Redesigning a minibinder against Hymenobacter TonB

Target, the energy transducer TonB from Hymenobacter (possibly a single domain): MPTFVGGEQALHHYLATKLVYPVESFRRGQSGSVVVQFIVDEQGRILDPVVLKTSNADFAEEAIRLVRLMPWWTPGQQEGKAVRVRCTLPILFSFKRGN

Starting design, a minibinder of 71 residues: NIPTFMLWYKVKIDGGRMTVQPIESLEQLERDLAEARRDLAEDPGDENLRSLVEITKMLIELWKAAEAAAQ

Structure prediction before any mutation:
Amino acid sequence: MPTFVGGEQALHHYLATKLVYPVESFRRGQSGSVVVQFIVDEQGRILDPVVLKTSNADFAEEAIRLVRLMPWWTPGQQEGKAVRVRCTLPILFSFKRGN
Amino acid sequence: NIPTFMLWYKVKIDGGRMTVQPIESLEQLERDLAEARRDLAEDPGDENLRSLVEITKMLIELWKAAEAAAQ
């Protein structure tokens, strides 16, 4: 399994600090989802980010932005060798209006 | 065939606050769906809540499909 540098806690922190709820969706109170996919290669490089599904274009743009800003990962291992892994990242954007 | 790895995250705006949390189980998604359905029942005309219900249902189906593929 490839891992974000610093592990799951670091990935959580990266997303919590770098993710921006898209402005137009925030303004409109829109929920949505995006499924973004990328490759972590044998050296940990992030390659070929692609949106597989999105409810709205601005969620897709944000997902691509986040993936492109990631540092290199620790590559996945299989039988002691670094291997290329396809990572799929579904993100649910949930907007609840205040009372 | 390249191995596939899944990571699931939820971004929530609630009362103007944004939180980002991993989604760690199907049960968590099902609780999220139940909450969205309760909210919709209290405001049935809210199209954003209706959409949130449908989106959460679609993610549950994606999760189940991903689990089946991993078996």

The site centres on a TonB strand running from about R86 to K96. The binder's first strand pairs with it through backbone hydrogen bonds, turning L7, Y9, V11 and I13 toward a largely hydrophobic surface that includes target L11, L15, L19, Y21 and F93. On the other face of the paired strands, the binder's helices meet target S31, P90, L92 and K96. Nothing here is measured: structures and binding effects are all model predictions. Each round alters the working design, the best so far. Changes always refer to the binder, and target residues are labelled as such.

Round 1 makes K10L/L62H. K10, on the first strand, lies against target L92, and L62, on the second helix, against target P90. The pair is predicted to impair binding greatly and is dropped. L10 still reaches target L92, but H62 has no stable partner. Losing the nonpolar cover over the proline may contribute, though the two changes cannot be separated.

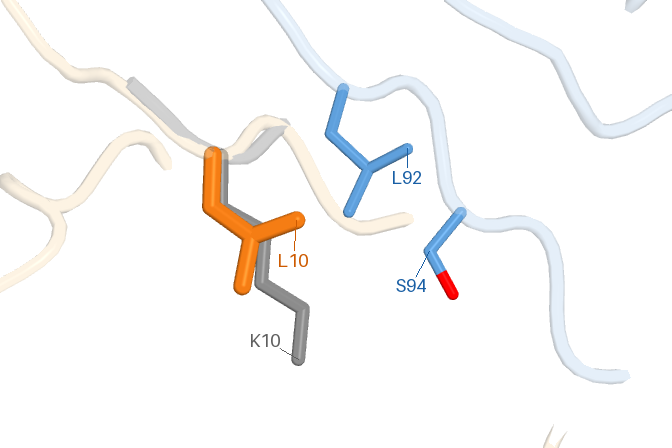
K10L beside target L92 and S94, with the old side chain gray, the new one orange and target residues blue. The close-ups each come from a single predicted structure, whose polar contacts are dashed; the text follows the consensus of the predictions, so the two can differ.

Round 2 makes L59Q, at a second-helix leucine resting on target L92. It ranks better and becomes the working design. Q59 keeps that contact. Elsewhere, hydrogen bonds appear from Y9 to target H12 and from N48 to the backbone of target R28, while M58 leaves target K53. Glutamine can touch a leucine with its methylene groups while offering its amide to water, which may let the binder settle more favorably.

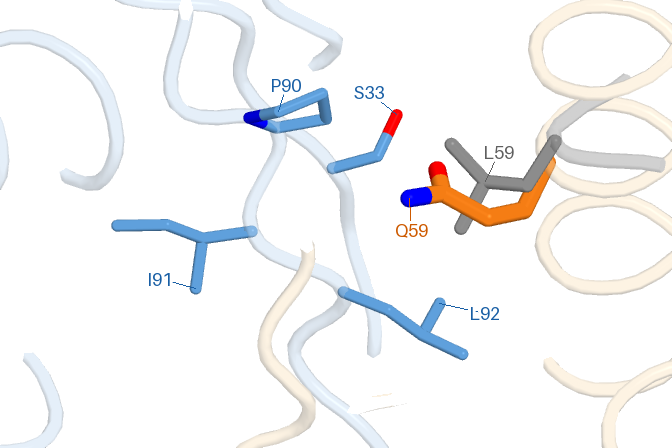
L59Q with target S33, P90, I91 and L92.

Round 3 makes I2L in the N-terminal loop, where isoleucine touches target R84, V85 and R86. Predicted binding is essentially unchanged, so I2 stays. Leucine keeps both arginine contacts and trades target V85 for target I39, apparently an even exchange between similar side chains.

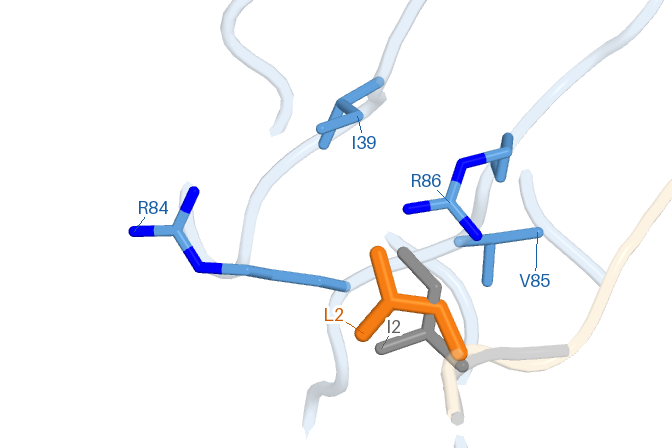
I2L among target I39, R84, V85 and R86.

Round 4 makes T4D/M6K on the first strand. T4 only grazes target M1, V85, R86 and T88, while M6 spans target T88 and P90. The variant ranks worse and is set aside. D4 gains a hydrogen bond to target T88, and K6 touches that threonine but misses the proline. The new polar bond may not repay the lost nonpolar contact.

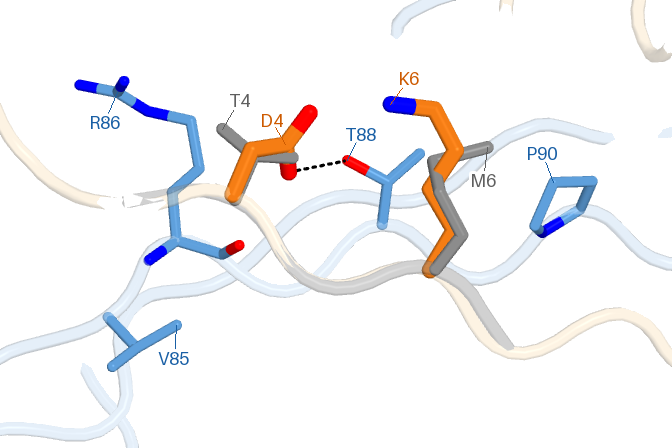
T4D/M6K opposite target V85, R86, T88 and P90.

Round 5 makes D39V, at a first-helix aspartate that forms a salt bridge with target K96. This is expected to reduce affinity sharply, and D39 stays. Valine finds no lasting contact, and other salt bridges go too, from E35 to target K96 and from D43 and D46 to target R97. An acid here probably helps hold the binder's acidic patch toward this basic stretch.

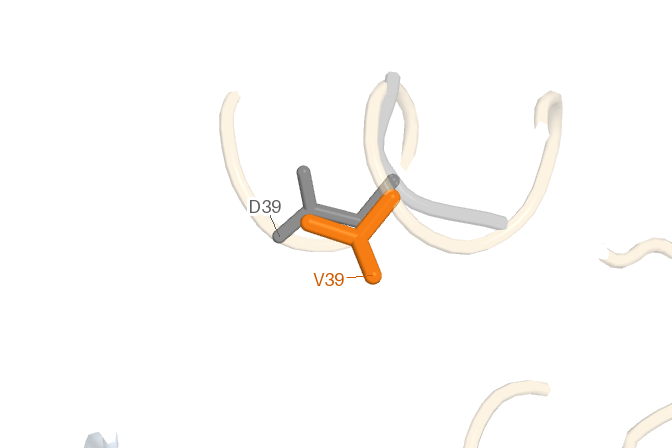
D39V, with the old binder laid onto the new pose and no target residue near enough to draw.

Round 6 makes I2K/I23N, both in loops. I2 sits against target R84, V85 and R86, and I23 just brushes target L92. By the model, the variant is far less likely to bind, and it is discarded. Neither new residue holds a target contact, and Q59 slips off target L92. Since leucine is tolerated at position 2, repulsion between lysine and the target's arginines is plausible, although I23N may share the blame.

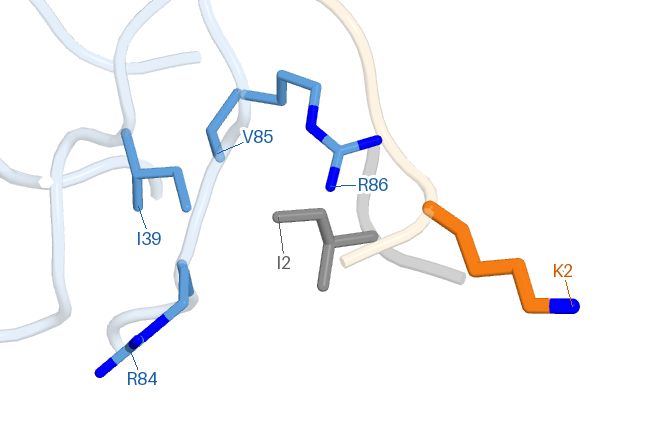
I2K near target I39, R84, V85 and R86.

Round 7 makes P3L/M6R. P3 has a backbone hydrogen bond to target R86, and M6 covers target T88 and P90. Predicted binding is much weaker, so neither is kept. L3 retains the bond and adds target V85, but R6 misses target P90 and Q59 loses target L92. As in round 4, a basic residue at position 6 gives up the proline, suggesting that methionine suits this spot better.

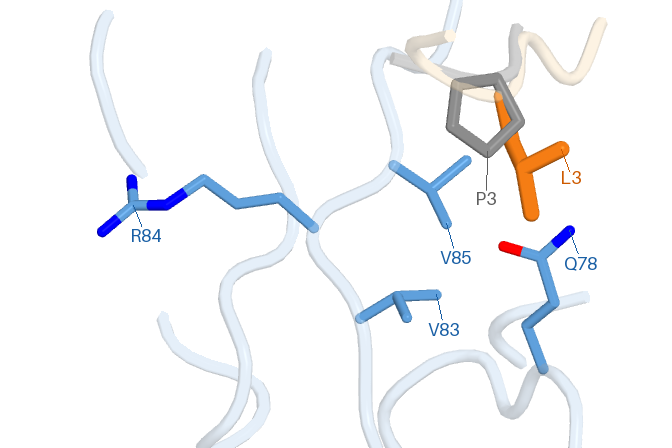
P3L with target Q78, V83, R84 and V85.

Round 8 makes L7M/L52T. L7 reaches from the first strand to target L11 and W73, and L52 from the second helix to target S31 and S94. The pair ranks far worse and is dropped. M7 keeps target W73 but exchanges target L11 for F38 and L89, while T52 only skims the surface. M6 leaves target P90, and the D39 and D43 salt bridges disappear. Threonine may be too short, and its branching is unfavorable in helices, but either change could be responsible.

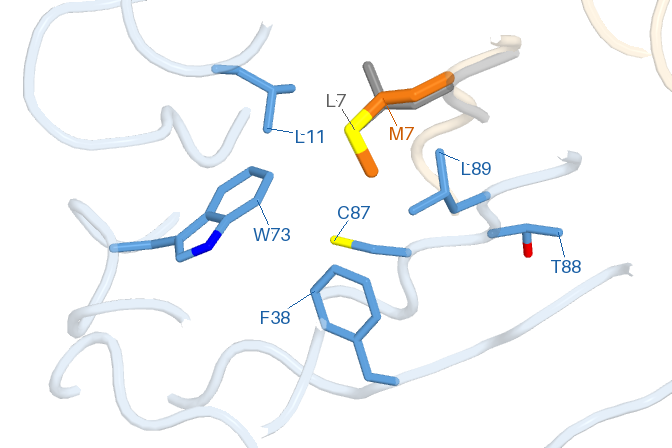
L7M among target L11, F38, W73 and L89.

Round 9 makes F5P. F5 touches target M1 and C87, and its backbone bonds to target R86 and T88. The change is predicted to impair binding and is not adopted. P5 keeps the side-chain contacts, but the backbone bonds to target R86 vanish from both this position and P3. Proline has no amide hydrogen to donate, so it probably frays this end of the strand pairing.

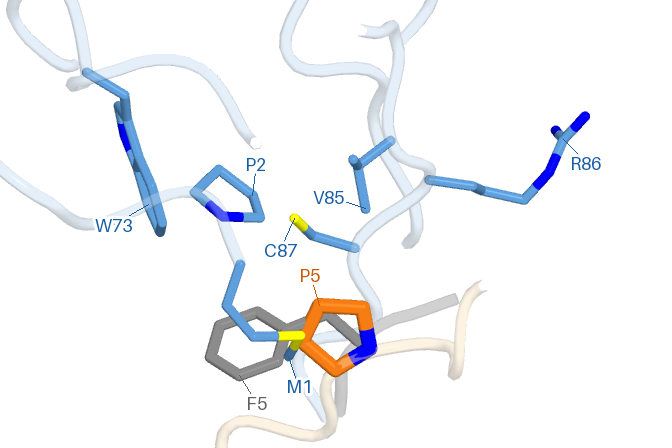
F5P beside target M1, V85, R86 and C87.

Round 10 makes I2L/F5R. I2 lies along target R84 to R86, and F5 meets target M1 and C87 while pairing with the target strand. The combination is expected to enhance affinity, and both changes enter the working design. R5 preserves the pairing, touches target M1 and adds a hydrogen bond to the backbone of target P2. L2 reaches target I39, and L7 gains target L89. Because I2L alone is neutral, F5R probably supplies the gain, perhaps by placing a polar group beside the target's N-terminal loop.

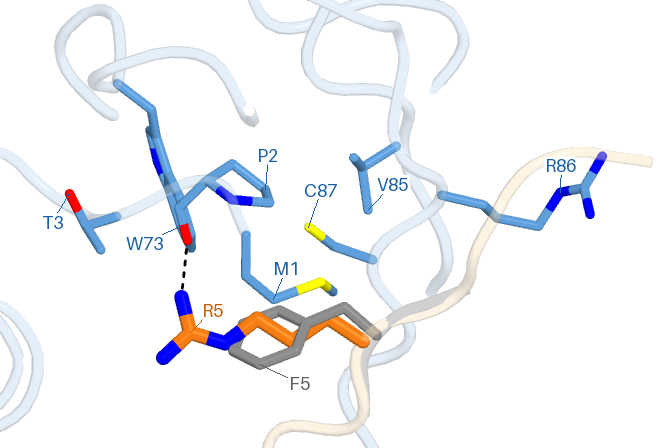
F5R with target M1, P2, T3, R86 and C87.

Round 11 makes D39E/L52K. D39 is salt-bridged to target K96, and L52 rests on target S31 and S94. Predicted binding is stronger, and both are carried forward. K52 keeps target S31 and hydrogen-bonds to the backbone of target F95, while E39 makes only glancing contact with target K96. Target H12 now bonds to the V20 backbone instead of Y9. Lysine's reach to a backbone carbonyl may explain the gain, with glutamate preserving the negative charge that valine removed, but neither change is tested alone.

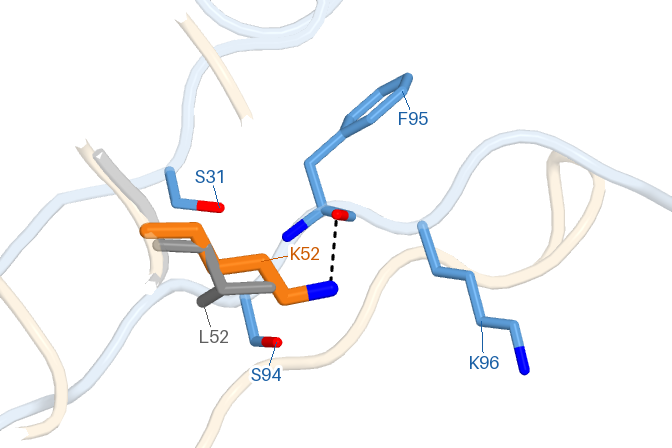
L52K beside target S31, S94, F95 and K96.

Round 12 makes E35D/K52Y. E35, on the first helix, forms a salt bridge with target K96, and K52 touches target S31 and bonds to target F95. The variant ranks far worse and is rejected. D35 has no steady partner, and Y52 lies on target S31 and S94 without the hydrogen bond. Aspartate seems too short for the bridge, and tyrosine seems a poor substitute for lysine's flexible donor.

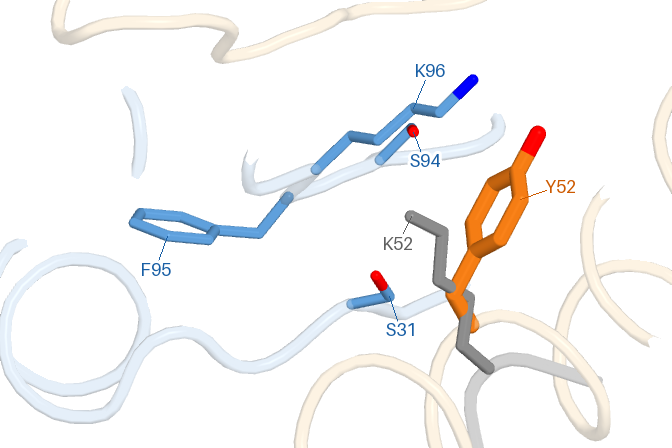
K52Y with target S31, S94, F95 and K96.

Round 13 makes I13M. I13 sits among target Y21, F26 and F95, its backbone paired with target S94 and K96. The variant ranks about level, and I13 remains. Methionine keeps all these interactions, and a few added contacts nearby bring no evident benefit. This aromatic cluster appears to accept either aliphatic shape.

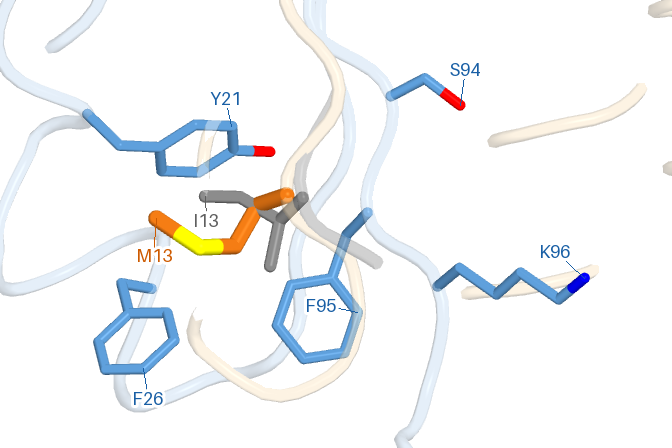
I13M among target Y21, F26 and F95.

Round 14 makes P3G/Y9L. P3 bonds through its backbone to target R86, and the Y9 ring contacts target L11, H12, L15 and L89. By the model the variant is less likely to bind, and it is dropped. Backbone bonds survive at both positions, but L9 loses target L11 and H12 while gaining target I91, and L2 moves off the target's arginines. Leucine may cover the target helix less fully, and glycine may loosen the binder's loop.

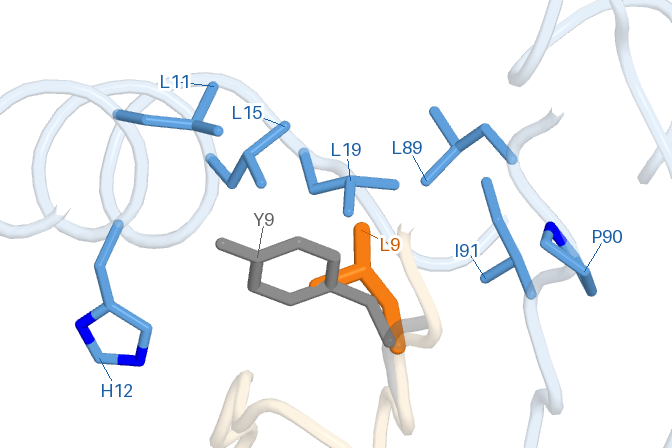
Y9L with target L11, H12, L15, L89 and I91.

Round 15 makes V11N/K52E. V11 nestles against target L19, Y21 and F93 within the paired strand, and K52 bonds to the backbone of target F95. Predicted binding is far weaker, and the working design stands. The model cannot place this binder reliably, so there are no contacts to interpret. On chemical grounds, asparagine is a poor match for a hydrophobic patch, and glutamate cannot donate a hydrogen bond to a carbonyl.

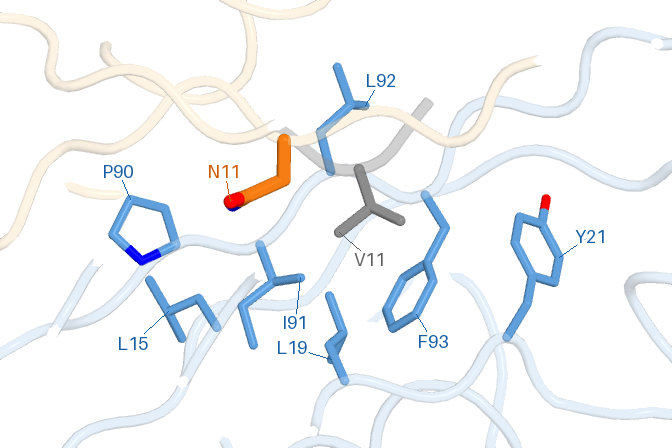
V11N with target L15, L19, Y21 and F93.

Round 16 makes K10R/E35V. K10 lies on target L92, and E35 pairs with target K96. The changes are expected to reduce affinity greatly and are discarded. Again the placement is too uncertain for contacts to explain the result. Removing the acid is the more drastic step chemically, but K10R cannot be cleared.

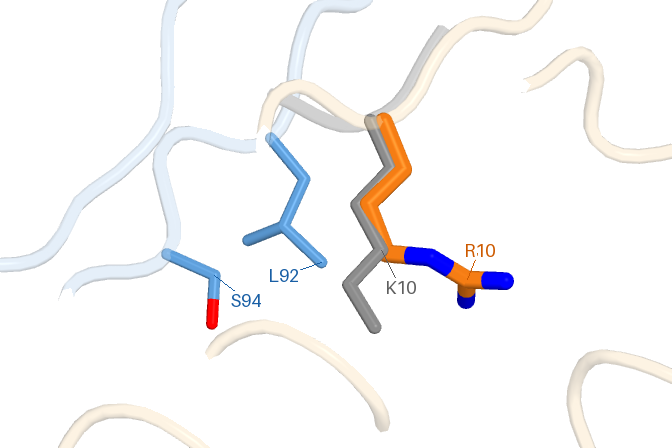
K10R near target L92 and S94.

Round 17 makes V20F/Q59L. V20, on the second strand, touches target L15 and A16 and bonds through its backbone to target H12, while Q59 meets target L92. The pair ranks worse and is not kept. F20 spreads over target H12, L15, A16 and L19 but lacks the hydrogen bond, and L59 adds target S33. More nonpolar contact evidently does not ensure a gain. Undoing round 2 could account for the decline, so the effect of V20F remains open.

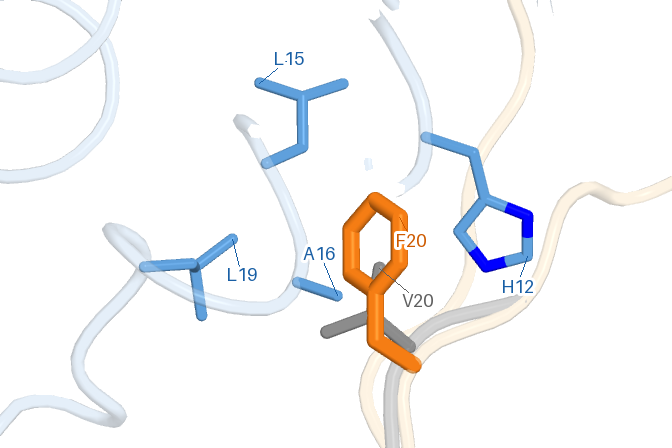
V20F against target H12, L15, A16 and L19.

Round 18 makes E35S/K52R, replacing the acid that pairs with target K96 and the lysine that bonds to target F95. This is predicted to impair binding severely, and both are dropped. S35 holds no contact, and R52 loses the backbone bond and brings its positive charge close to target K96. N48 also lets go of target R28 to Q30. E39 picks up a salt bridge to target K96, apparently too little to offset the repulsion and the lost bonds.

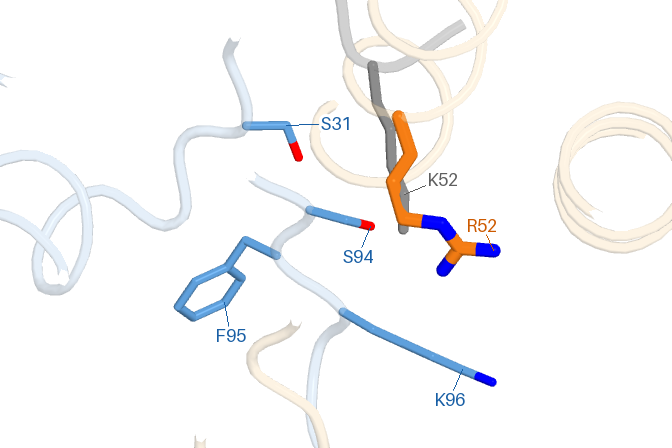
K52R beside target S31, S94, F95 and K96.

Round 19 makes R5H. R5 hydrogen-bonds to the backbone of target P2 and pairs with target R86 and T88. Predicted binding is about the same, so R5 stays. H5 keeps the pairing and replaces the side-chain bond with contacts to target M1, P2 and C87. That particular bond therefore seems dispensable when another sizeable polar residue fills the space.

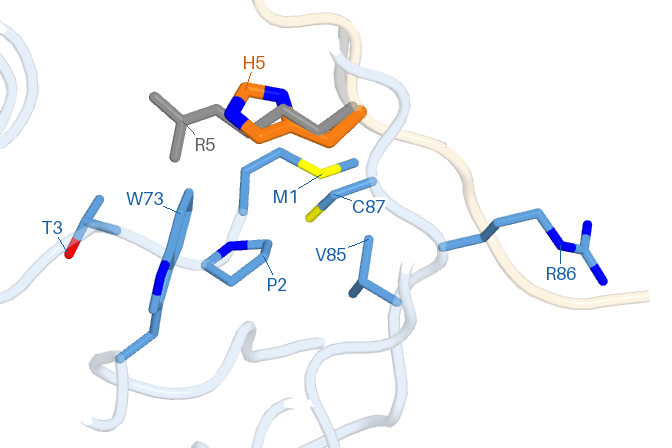
R5H with target M1, P2, R86 and C87.

The best design overall is the working design from round 11. It carries I2L/F5R/D39E/L52K/L59Q, ranks far better than the start and has a confidently predicted interface.

Final design: NLPTRMLWYKVKIDGGRMTVQPIESLEQLERDLAEARRELAEDPGDENLRSKVEITKMQIELWKAAEAAAQ

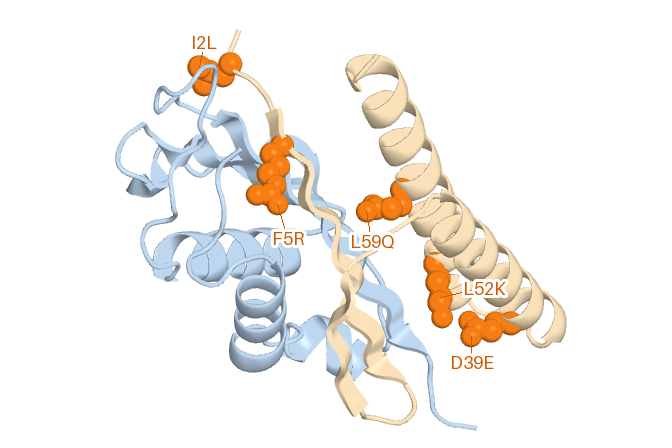
The final complex, with the target pale blue, the binder pale orange and side chains that differ from the start as orange spheres.

Against this target, the predictions favor a binder whose backbone pairs with target R86 to K96, from P3 through G15, with no proline at position 5 to interrupt it. Arginine or histidine serves there, and position 2 takes leucine or isoleucine. L7, Y9, V11 and I13 carry the hydrophobic face, helped by M18 and V20, with methionine an equal at 13. On the other face, the favored designs keep nonpolar M6 and L62 over target P90 and place glutamine at 59 beside target L92.

From the helices, the predictions favor polar side chains of suitable reach: glutamate at 35 for target K96, an acid at 39, asparagine at 48 for the backbone of target R28 and G29, and lysine at 52 for the backbone of target F95. Single changes argue directly against valine at 39 and proline at 5. Paired changes argue, less certainly, against positive charge at 2 or 6, a smaller residue at 9, a polar one at 11, a shorter one at 35, and threonine, tyrosine, glutamate or arginine at 52.